Mutations in a nanobody designed against an anti-sigma factor antagonist

The target was an anti-sigma factor antagonist from Bacillota, with the sequence: MPLTVKKQGEKLVASIRGDIDHHSALALRNAIDEAISRFRSKTLVLDFSEVTFMDSSGVGLVLGRYRNICAYGGELELRGLSLRHMKIMKLSGIEKIAKIKGGEENVKAAK

The starting nanobody, numbered sequentially along its chain, was: QVQLQESGGGLVQAGGSLRLSCAASGNIDSLSLMGWYRQAPGKEREFVAAILRAGYTDYADSVKGRFTISRDNAKNTVYLQMNSLKPEDTAVYYCASILSNYWGQGTQVTVSS

Folding the sequences together gives this model.
């Protein structure tokens, strides 16, 4: 499965690998939503570090997950976006609904 | 401050169509994610559809393929085209500014069998 989901404290981290397109987006959505329903974590993290290709289905995936976690009062964070993928997310308006980070603890590691 | 005014509700026979409109005002950030929710008598309010300013959409599974959300950013208006209506679509439909948690007054849609 091109998806790994781990609970890390108050965060649920979904690490996506490979392509995000119309073919893969449905399975990714279903697996992530199942994990959200099970754990109801305060923060959902979508990690794009190993995503090789992403079309507009990636924006829809993020939007749908935001809407799902907002039902529980949760927050959405995106990590590991390439410069190209970050531009897509910003142009689509995703930065208004999710925190976009290059790595949450990079400040501490840079010491 | 966000202001939302729905219109276009009414009575329609099963299989028919209606188009809802939502005239919105507010700052650009408050109107970035707009949507429609509905509430049937005795039920909790449920999500129907959402749209980002850039045109990206999300739909509830129950309406996918039948309903289309759209927006005209020049007019600050959001639309919900509802086709192939079923009696179970009967509800008060609310326009929402999702990021600001603001709701319109609602417009009644009644689908008769």
């Amino acid at each position: 499965m091109p998806l790994t989901v781990k609970k890390q404290g108050e965060k649920l981290v979904a690490s996506i690998r490979g392509d995000i397109d119309h073919h893969s987006a449905l399975a990714l959505r279903n697996a992530i939503d199942e994990a959200i329903s099970r754990f109801r974590s305060k923060t959902l993290v979508l990690d794009f570090s190993e995503v090789t290709f992403m079309d507009s289905s990636g924006v829809g995936l993020v939007l749908g997950r935001y809407r799902n976690i907002c039902a529980y009062g949760g927050e959405l964070e995106l990590r590991g976006l390439s410069l190209r993928h970050m531009k897509i997310m910003k142009l689509s308006g995703i930065e208004k609904i999710a925190k976009i980070k290059g790595g949450e603890e990079n400040v501490k590691a840079a010491k | 401050q966000v202001q939302l005014q729905e219109s276009g509700g009414g009575l329609v026979q099963a299989g028919g169509s209606l188009r809802l409109s939502c005239a919105a005002s507010g700052n650009i950030d408050s109107l970035s994610l707009m949507g429609w929710y509905r509430q049937a008598p005795g039920k909790e309010r449920e999500f129907v559809a959402a749209i980002l300013r850039a045109g990206y959409t999300d739909y509830a599974d129950s309406v996918k393929g039948r309903f289309t959300i759209s927006r005209d950013n020049a007019k600050n208006t959001v639309y919900l085209q509802m086709n192939s209506l079923k009696p179970e679509d009967t509800a008060v439909y609310y326009c929402a500014s999702i990021l600001s948690n603001y709701w319109g007054q609602g417009t009644q849609v009644t689908v008769s069998s």

All structures and effects on binding were computed, not measured, and reflect how a structure prediction model rated each interface.

The first candidate combined L33F, Y56L and L99Y. In the starting nanobody, L33 in CDR1 packed against target L63 and Y66, Y56 in CDR2 against target S56, V59 and S92, and L99 in CDR3 against target Y66, K96 and I97. The candidate ranked far lower than the start and could not be placed reliably on the target. Aromatic rings at 33 and 99 may have crowded the area around target Y66, although no single mutation could be blamed.

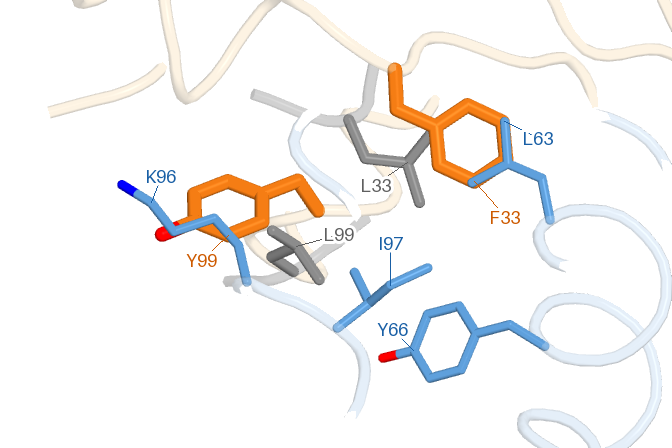
Binder L99Y and L33F beside target L63, Y66, K96 and I97, with old side chains in gray, new ones in orange and target residues in blue. These views use one predicted model apiece and draw its polar contacts as dashes; only those that persist from model to model count as bonds in the text.

The second candidate carried D29S, L33R and L52R. Binder D29 in CDR1 formed a salt bridge with target K96, while L33 and the CDR2 residue L52 both rested on target L63. Together, these mutations were predicted to diminish binding greatly, and no dependable binding mode emerged. Two arginines were probably a poor match for a hydrophobic patch flanked by the target's positively charged R67 and K96.

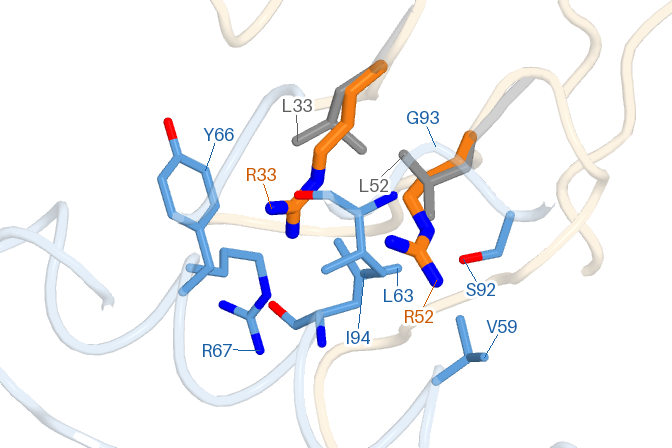
Binder L33R and L52R, overlaid on the earlier pose, near target L63, Y66, R67 and I94.

D29S was next paired with A54L and T57S, both in CDR2. Binder D29 supplied the salt bridge to target K96, A54 lay against target S92, and T57 only grazed target L63. This candidate underperformed the start by a wide margin in silico, and its position on the target was uncertain. Leucine may have been too large for the space beside S92, but its effect could not be separated from the others.

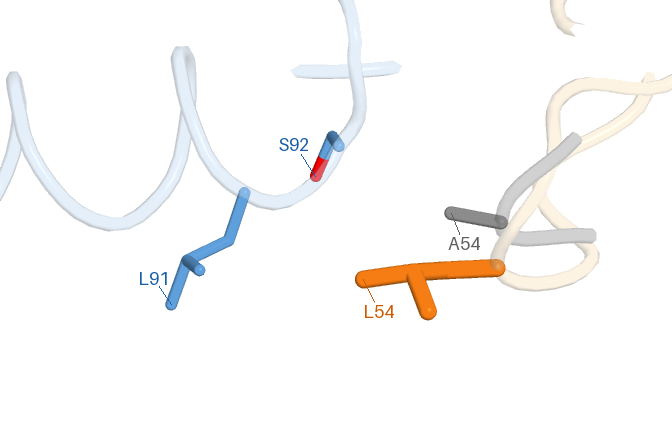
Binder A54L beside target L91 and S92.

Another candidate combined L52P, A54V and L99F. The original residues contacted target L63, target S92, and target Y66, K96 and I97, respectively. It was far inferior to the start by the score, with no well-defined complex. Proline could have distorted CDR2 while removing the leucine's hydrophobic contact, and the added bulk at 54 and 99 may also have contributed.

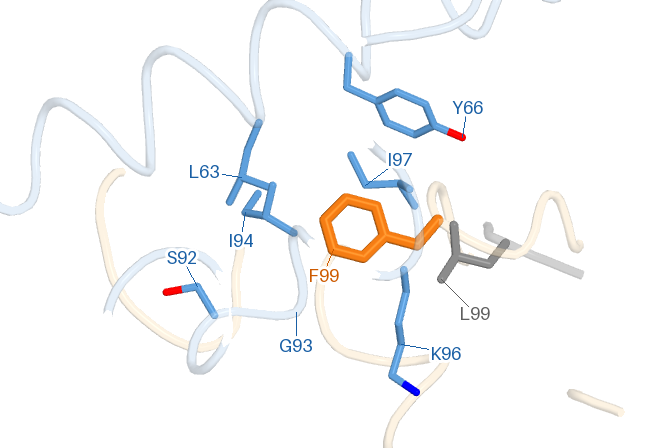
Binder L99F near target Y66, I94, K96 and I97.

T57L was tested alone, replacing a threonine that made only marginal contact with target L63. The candidate was predicted to bind much more weakly than the start and had no reliable pose. So light a contact did not explain the loss. The β-branched, polar threonine may have supported the shape of CDR2 in a way that leucine did not.

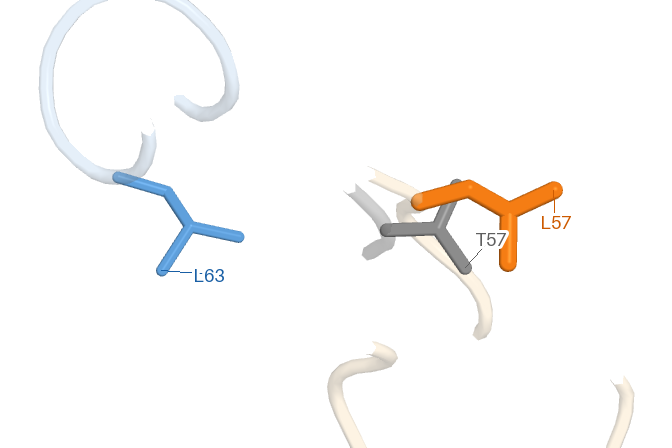
Binder T57L beside target L63.

D58K reversed the charge of a CDR2 aspartate that packed against target L63 and formed a salt bridge with target R67. This candidate ranked far below the start, and the model could not settle on a placement for it. The likely cause was electrostatic, since lysine would replace an attraction to R67 with a repulsion.

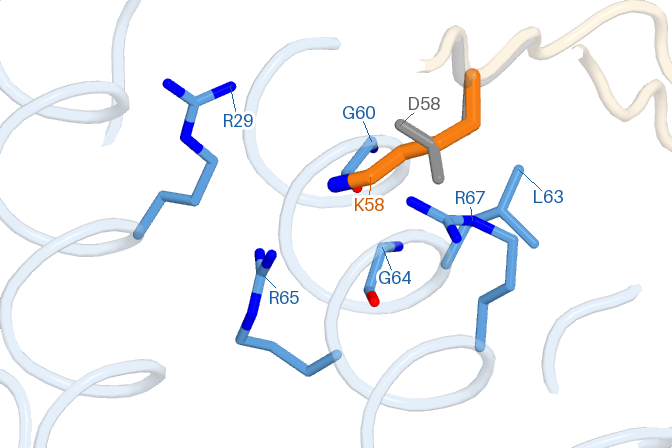
Binder D58K, overlaid on the earlier pose, near target R29, L63, R65 and R67.

The next candidate carried L33Y, Y56R and D58W. Binder L33 had touched target L63 and Y66, Y56 had touched target S56, V59 and S92, and D58 had paired with target R67. The combination was predicted to diminish binding sharply and gave no credible docked structure. Losing the acidic partner for R67 was one plausible cause, as with D58K, alongside crowding by the larger side chains. The starting design remained the current lead.

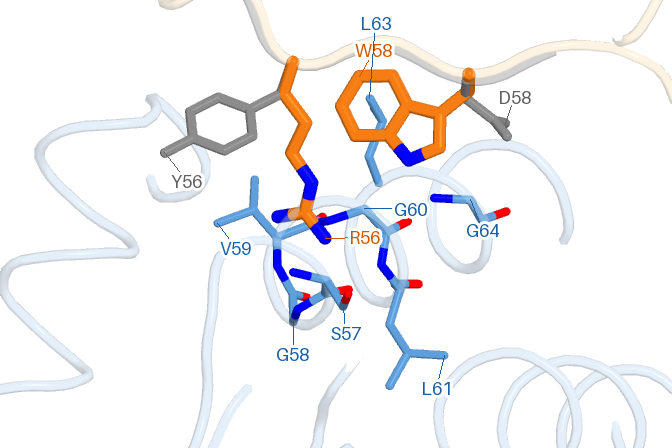
Binder Y56R and D58W, overlaid on the earlier pose, near target V59, G60, L63 and G64.

D29N, Y59G and L99E were then introduced together. Binder D29 had bridged to target K96, Y59 in CDR2 had brushed target R67, and L99 had packed against target Y66, K96 and I97. The candidate outperformed the start in silico and became the current lead. Neither N29 nor G59 made a persistent target contact, E99 packed against Y66 and I97, and binder D58 lost its contact with target L63. These contacts offered no clear reason for the gain, though a glutamate may have suited the surroundings of the basic K96.

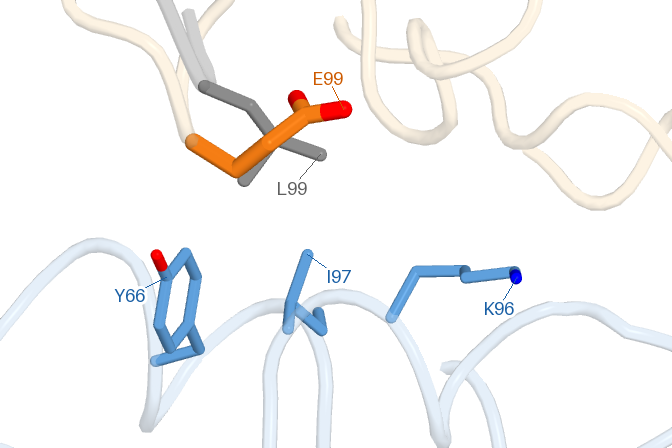
Binder L99E near target Y66, K96 and I97.

E99L restored leucine in the current lead, replacing the glutamate that lay against target Y66 and I97. The reversion was inferior by the score, so E99 stayed. Leucine packed against K96 and I97 but not Y66, and binder D58 regained its contact with target L63. This comparison isolated a benefit from the glutamate. Its contact with Y66 or a longer-range attraction to K96 may have been responsible, although no salt bridge was seen.

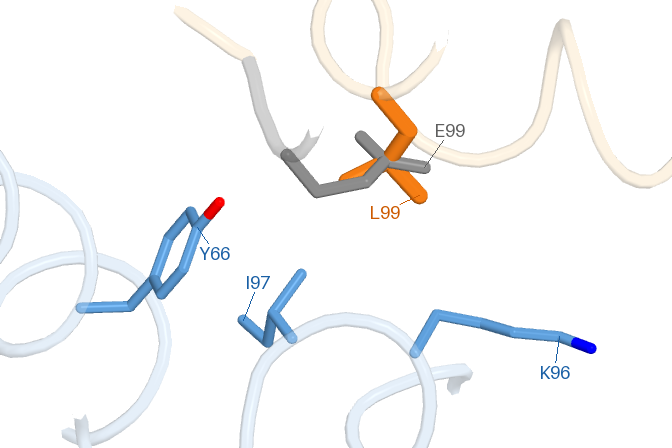
Binder E99L near target Y66, K96 and I97.

S32Q lengthened a CDR1 side chain that only just reached target K96. The mutation was predicted to boost binding, and this candidate became the current lead. Q32 packed against K96, and the salt bridge between binder framework residue D61 and target R29, present in the starting design, reappeared. Glutamine probably had the reach to lie along the lysine while remaining polar enough for an exposed site.

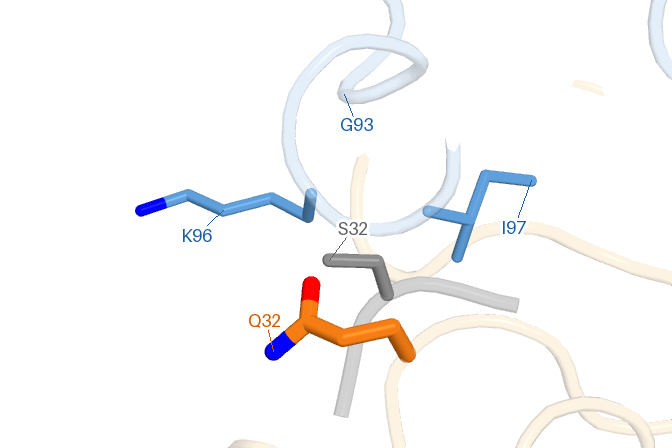
Binder S32Q near target G93, K96 and I97.

N29D returned the original aspartate to a binder position where asparagine had no lasting contact with the target. The candidate ranked about level with the current lead, which kept N29. The aspartate also made no lasting contact, so its earlier salt bridge with target K96 did not re-form. Charge at this position appeared to matter little in this background.

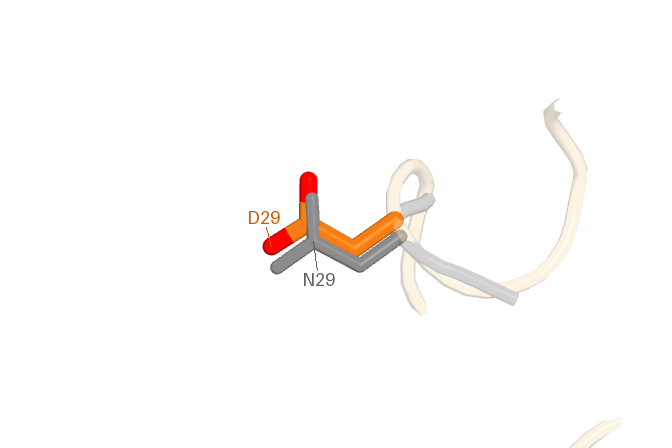
Binder N29D, with no target residue close enough to be drawn.

A further candidate combined L33T, L52V and E99T. In the current lead, L33 packed against target L63 and Y66, L52 against target L63, S92 and I94, and E99 against target Y66. It was predicted to bind far more weakly, and no trustworthy pose was found. All of the replacements were shorter and β-branched, so together they may have failed to reach the hydrophobic surface around L63 and Y66.

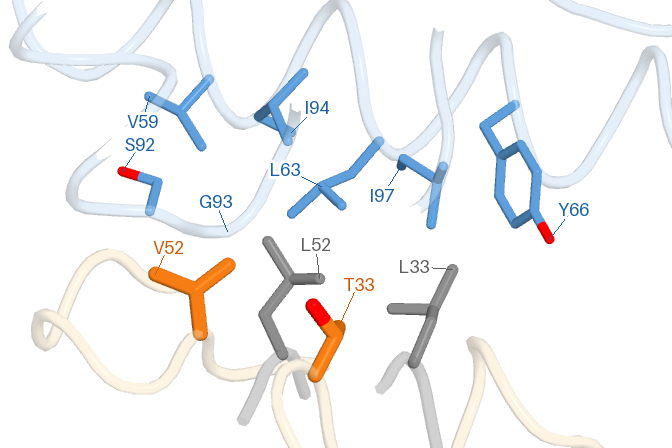
Binder L52V and L33T near target L63, Y66, S92 and I94.

Y56G removed a CDR2 aromatic ring that lay against target V59 and S92. The candidate ranked higher and replaced the current lead. The backbone of G56 formed a hydrogen bond with the backbone of target S92. Binder L52 also gained contacts with target G93 and I97, and binder D58 with target G60. The tyrosine had probably held CDR2 away from the surface, and its removal appeared to let the loop settle closer.

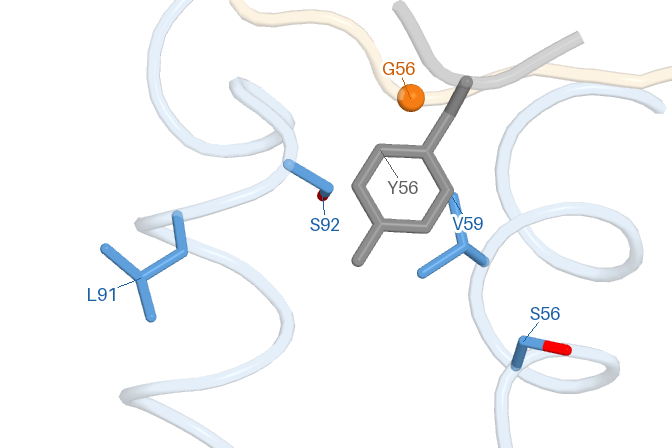
Binder Y56G near target S56, V59, L91 and S92.

L52I, D58N and I98L were tested together. Binder L52 now contacted target L63, G93, I94 and I97, D58 contacted target G60 and L63 and bridged to R67, and I98 in CDR3 packed against R67. Despite the conservative chemistry, the candidate badly underperformed the current lead in silico and lacked a reliable binding mode. Neutral asparagine could not keep the salt bridge, consistent with the other losses involving D58, but altered branching at 52 and 98 may also have disturbed packing.

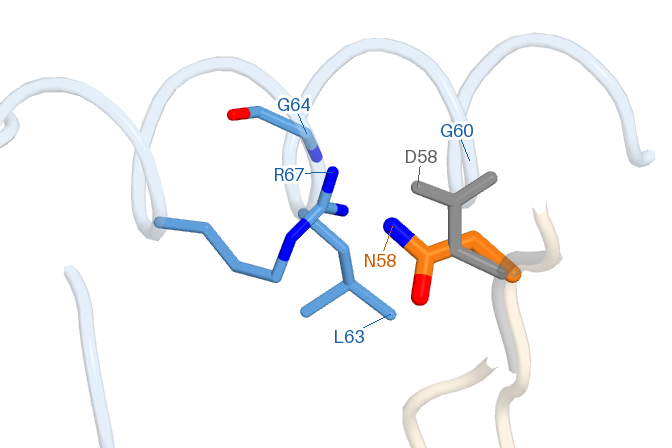
Binder D58N, overlaid on the earlier pose, near target G60, L63, G64 and R67.

G55S added a small side chain to a CDR2 glycine that lightly touched target S92. It was predicted to diminish binding substantially relative to the current lead. S55 made only faint contact with target L91 and S92, which did not account for the size of the effect. The turn may have required a backbone conformation that glycine adopts more readily than serine.

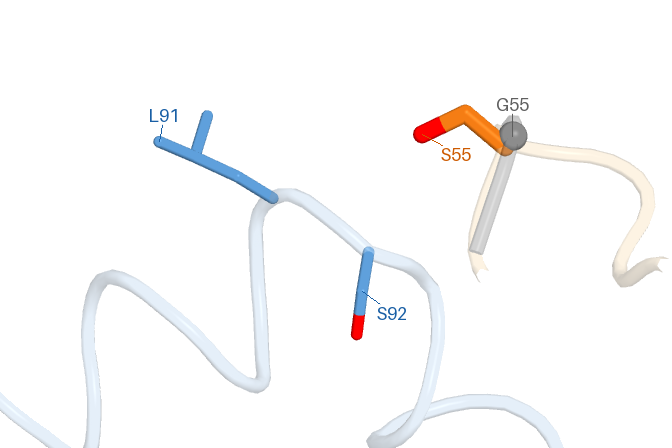
Binder G55S beside target L91 and S92.

A54I enlarged a binder residue that skimmed target L91, S92 and G93. The candidate ranked lower than the current lead, even though I54 packed more fully against S92 and G93. These small target residues probably offered little hydrophobic surface to reward an isoleucine, whose bulk may instead have hindered the close approach of CDR2.

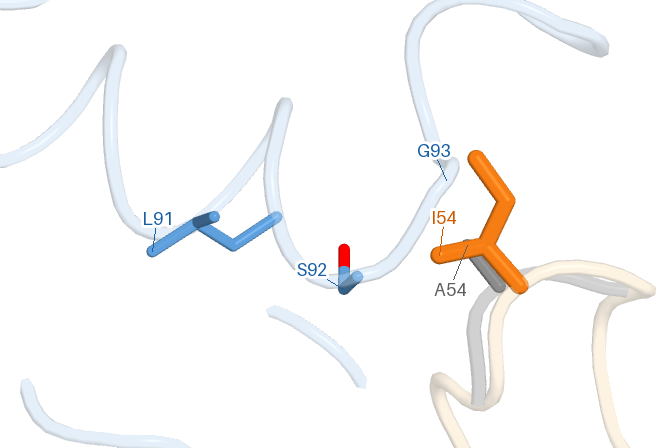
Binder A54I beside target L91, S92 and G93.

A54P replaced the same alanine, with its light contacts to target L91, S92 and G93. This candidate was far inferior to the current lead by the score. P54 packed against S92 and G93, but binder L33 lost its contact with target L63. The rigid proline may have reshaped the turn and shifted the nanobody enough to weaken packing elsewhere.

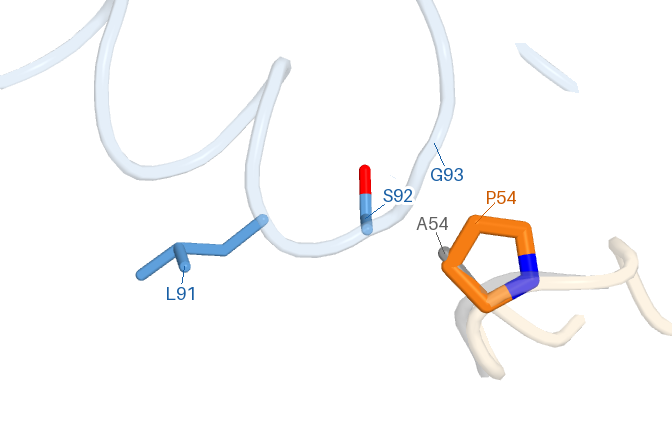
Binder A54P beside target L91, S92 and G93.

G56F, T57P and E99L were combined in another candidate. Binder G56 had made the backbone hydrogen bond with target S92, T57 had grazed target V59, G60 and L63, and E99 had rested on target Y66. The candidate was predicted to bind much more weakly than the current lead, and its pose shifted. F56 packed against V59 and S92 without the hydrogen bond, P57 had no consistent contact, and L99 packed against K96 and I97. Binder L52 lost target G93, I94 and I97. Restoring a ring at 56 and leucine at 99 probably undid earlier gains, and proline may have added strain.

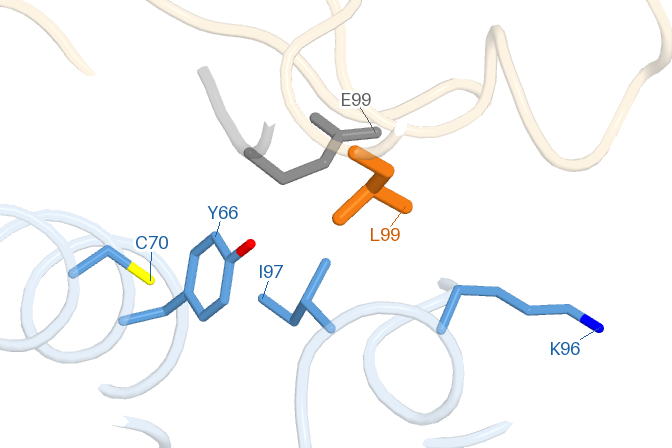
Binder E99L near target Y66, C70, K96 and I97.

The best design overall carried D29N, S32Q, Y56G, Y59G and L99E. It ranked far higher than the start and had a confidently predicted interface. Its sequence was: QVQLQESGGGLVQAGGSLRLSCAASGNINSLQLMGWYRQAPGKEREFVAAILRAGGTDGADSVKGRFTISRDNAKNTVYLQMNSLKPEDTAVYYCASIESNYWGQGTQVTVSS

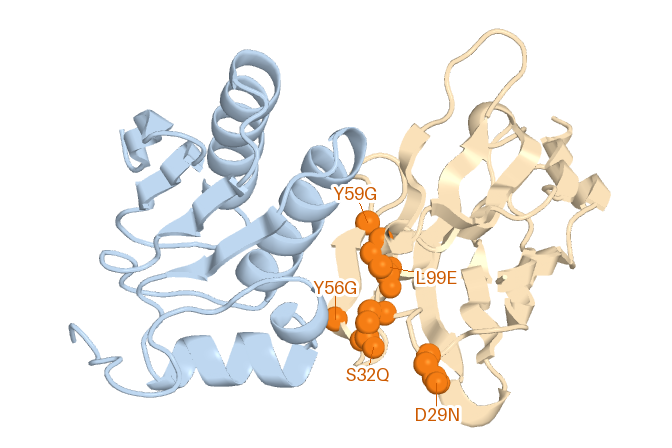
The whole final complex, with the target in pale blue, the binder in pale orange and side chains that differ from the start as orange spheres.

Overall, the predictions favored a binder that covered the target's hydrophobic L63, Y66, I94 and I97 with leucines at 33 and 52, although replacements for these were tested only in combinations. Around that center, they favored acidic or polar partners for basic target residues: D58 for R67, D61 for R29 and Q32 for K96. Binder F47 and I98 also packed against R67, and glutamate was preferred to leucine at 99, beside target Y66. Binder K64 remained near the like-charged target R29, and its effect was untested.

Along target L91 to G93, the predictions favored a compact CDR2, with alanine at 54, glycines at 55 and 56, and threonine at 57, which allowed a backbone hydrogen bond to S92. Binder position 29 accepted asparagine or aspartate, and the contribution of G59 was never isolated. The changes to avoid, by these predictions, were added bulk or proline in this part of CDR2, loss of the negative charge at 58, and combinations that replaced the central leucines with larger, shorter or charged side chains.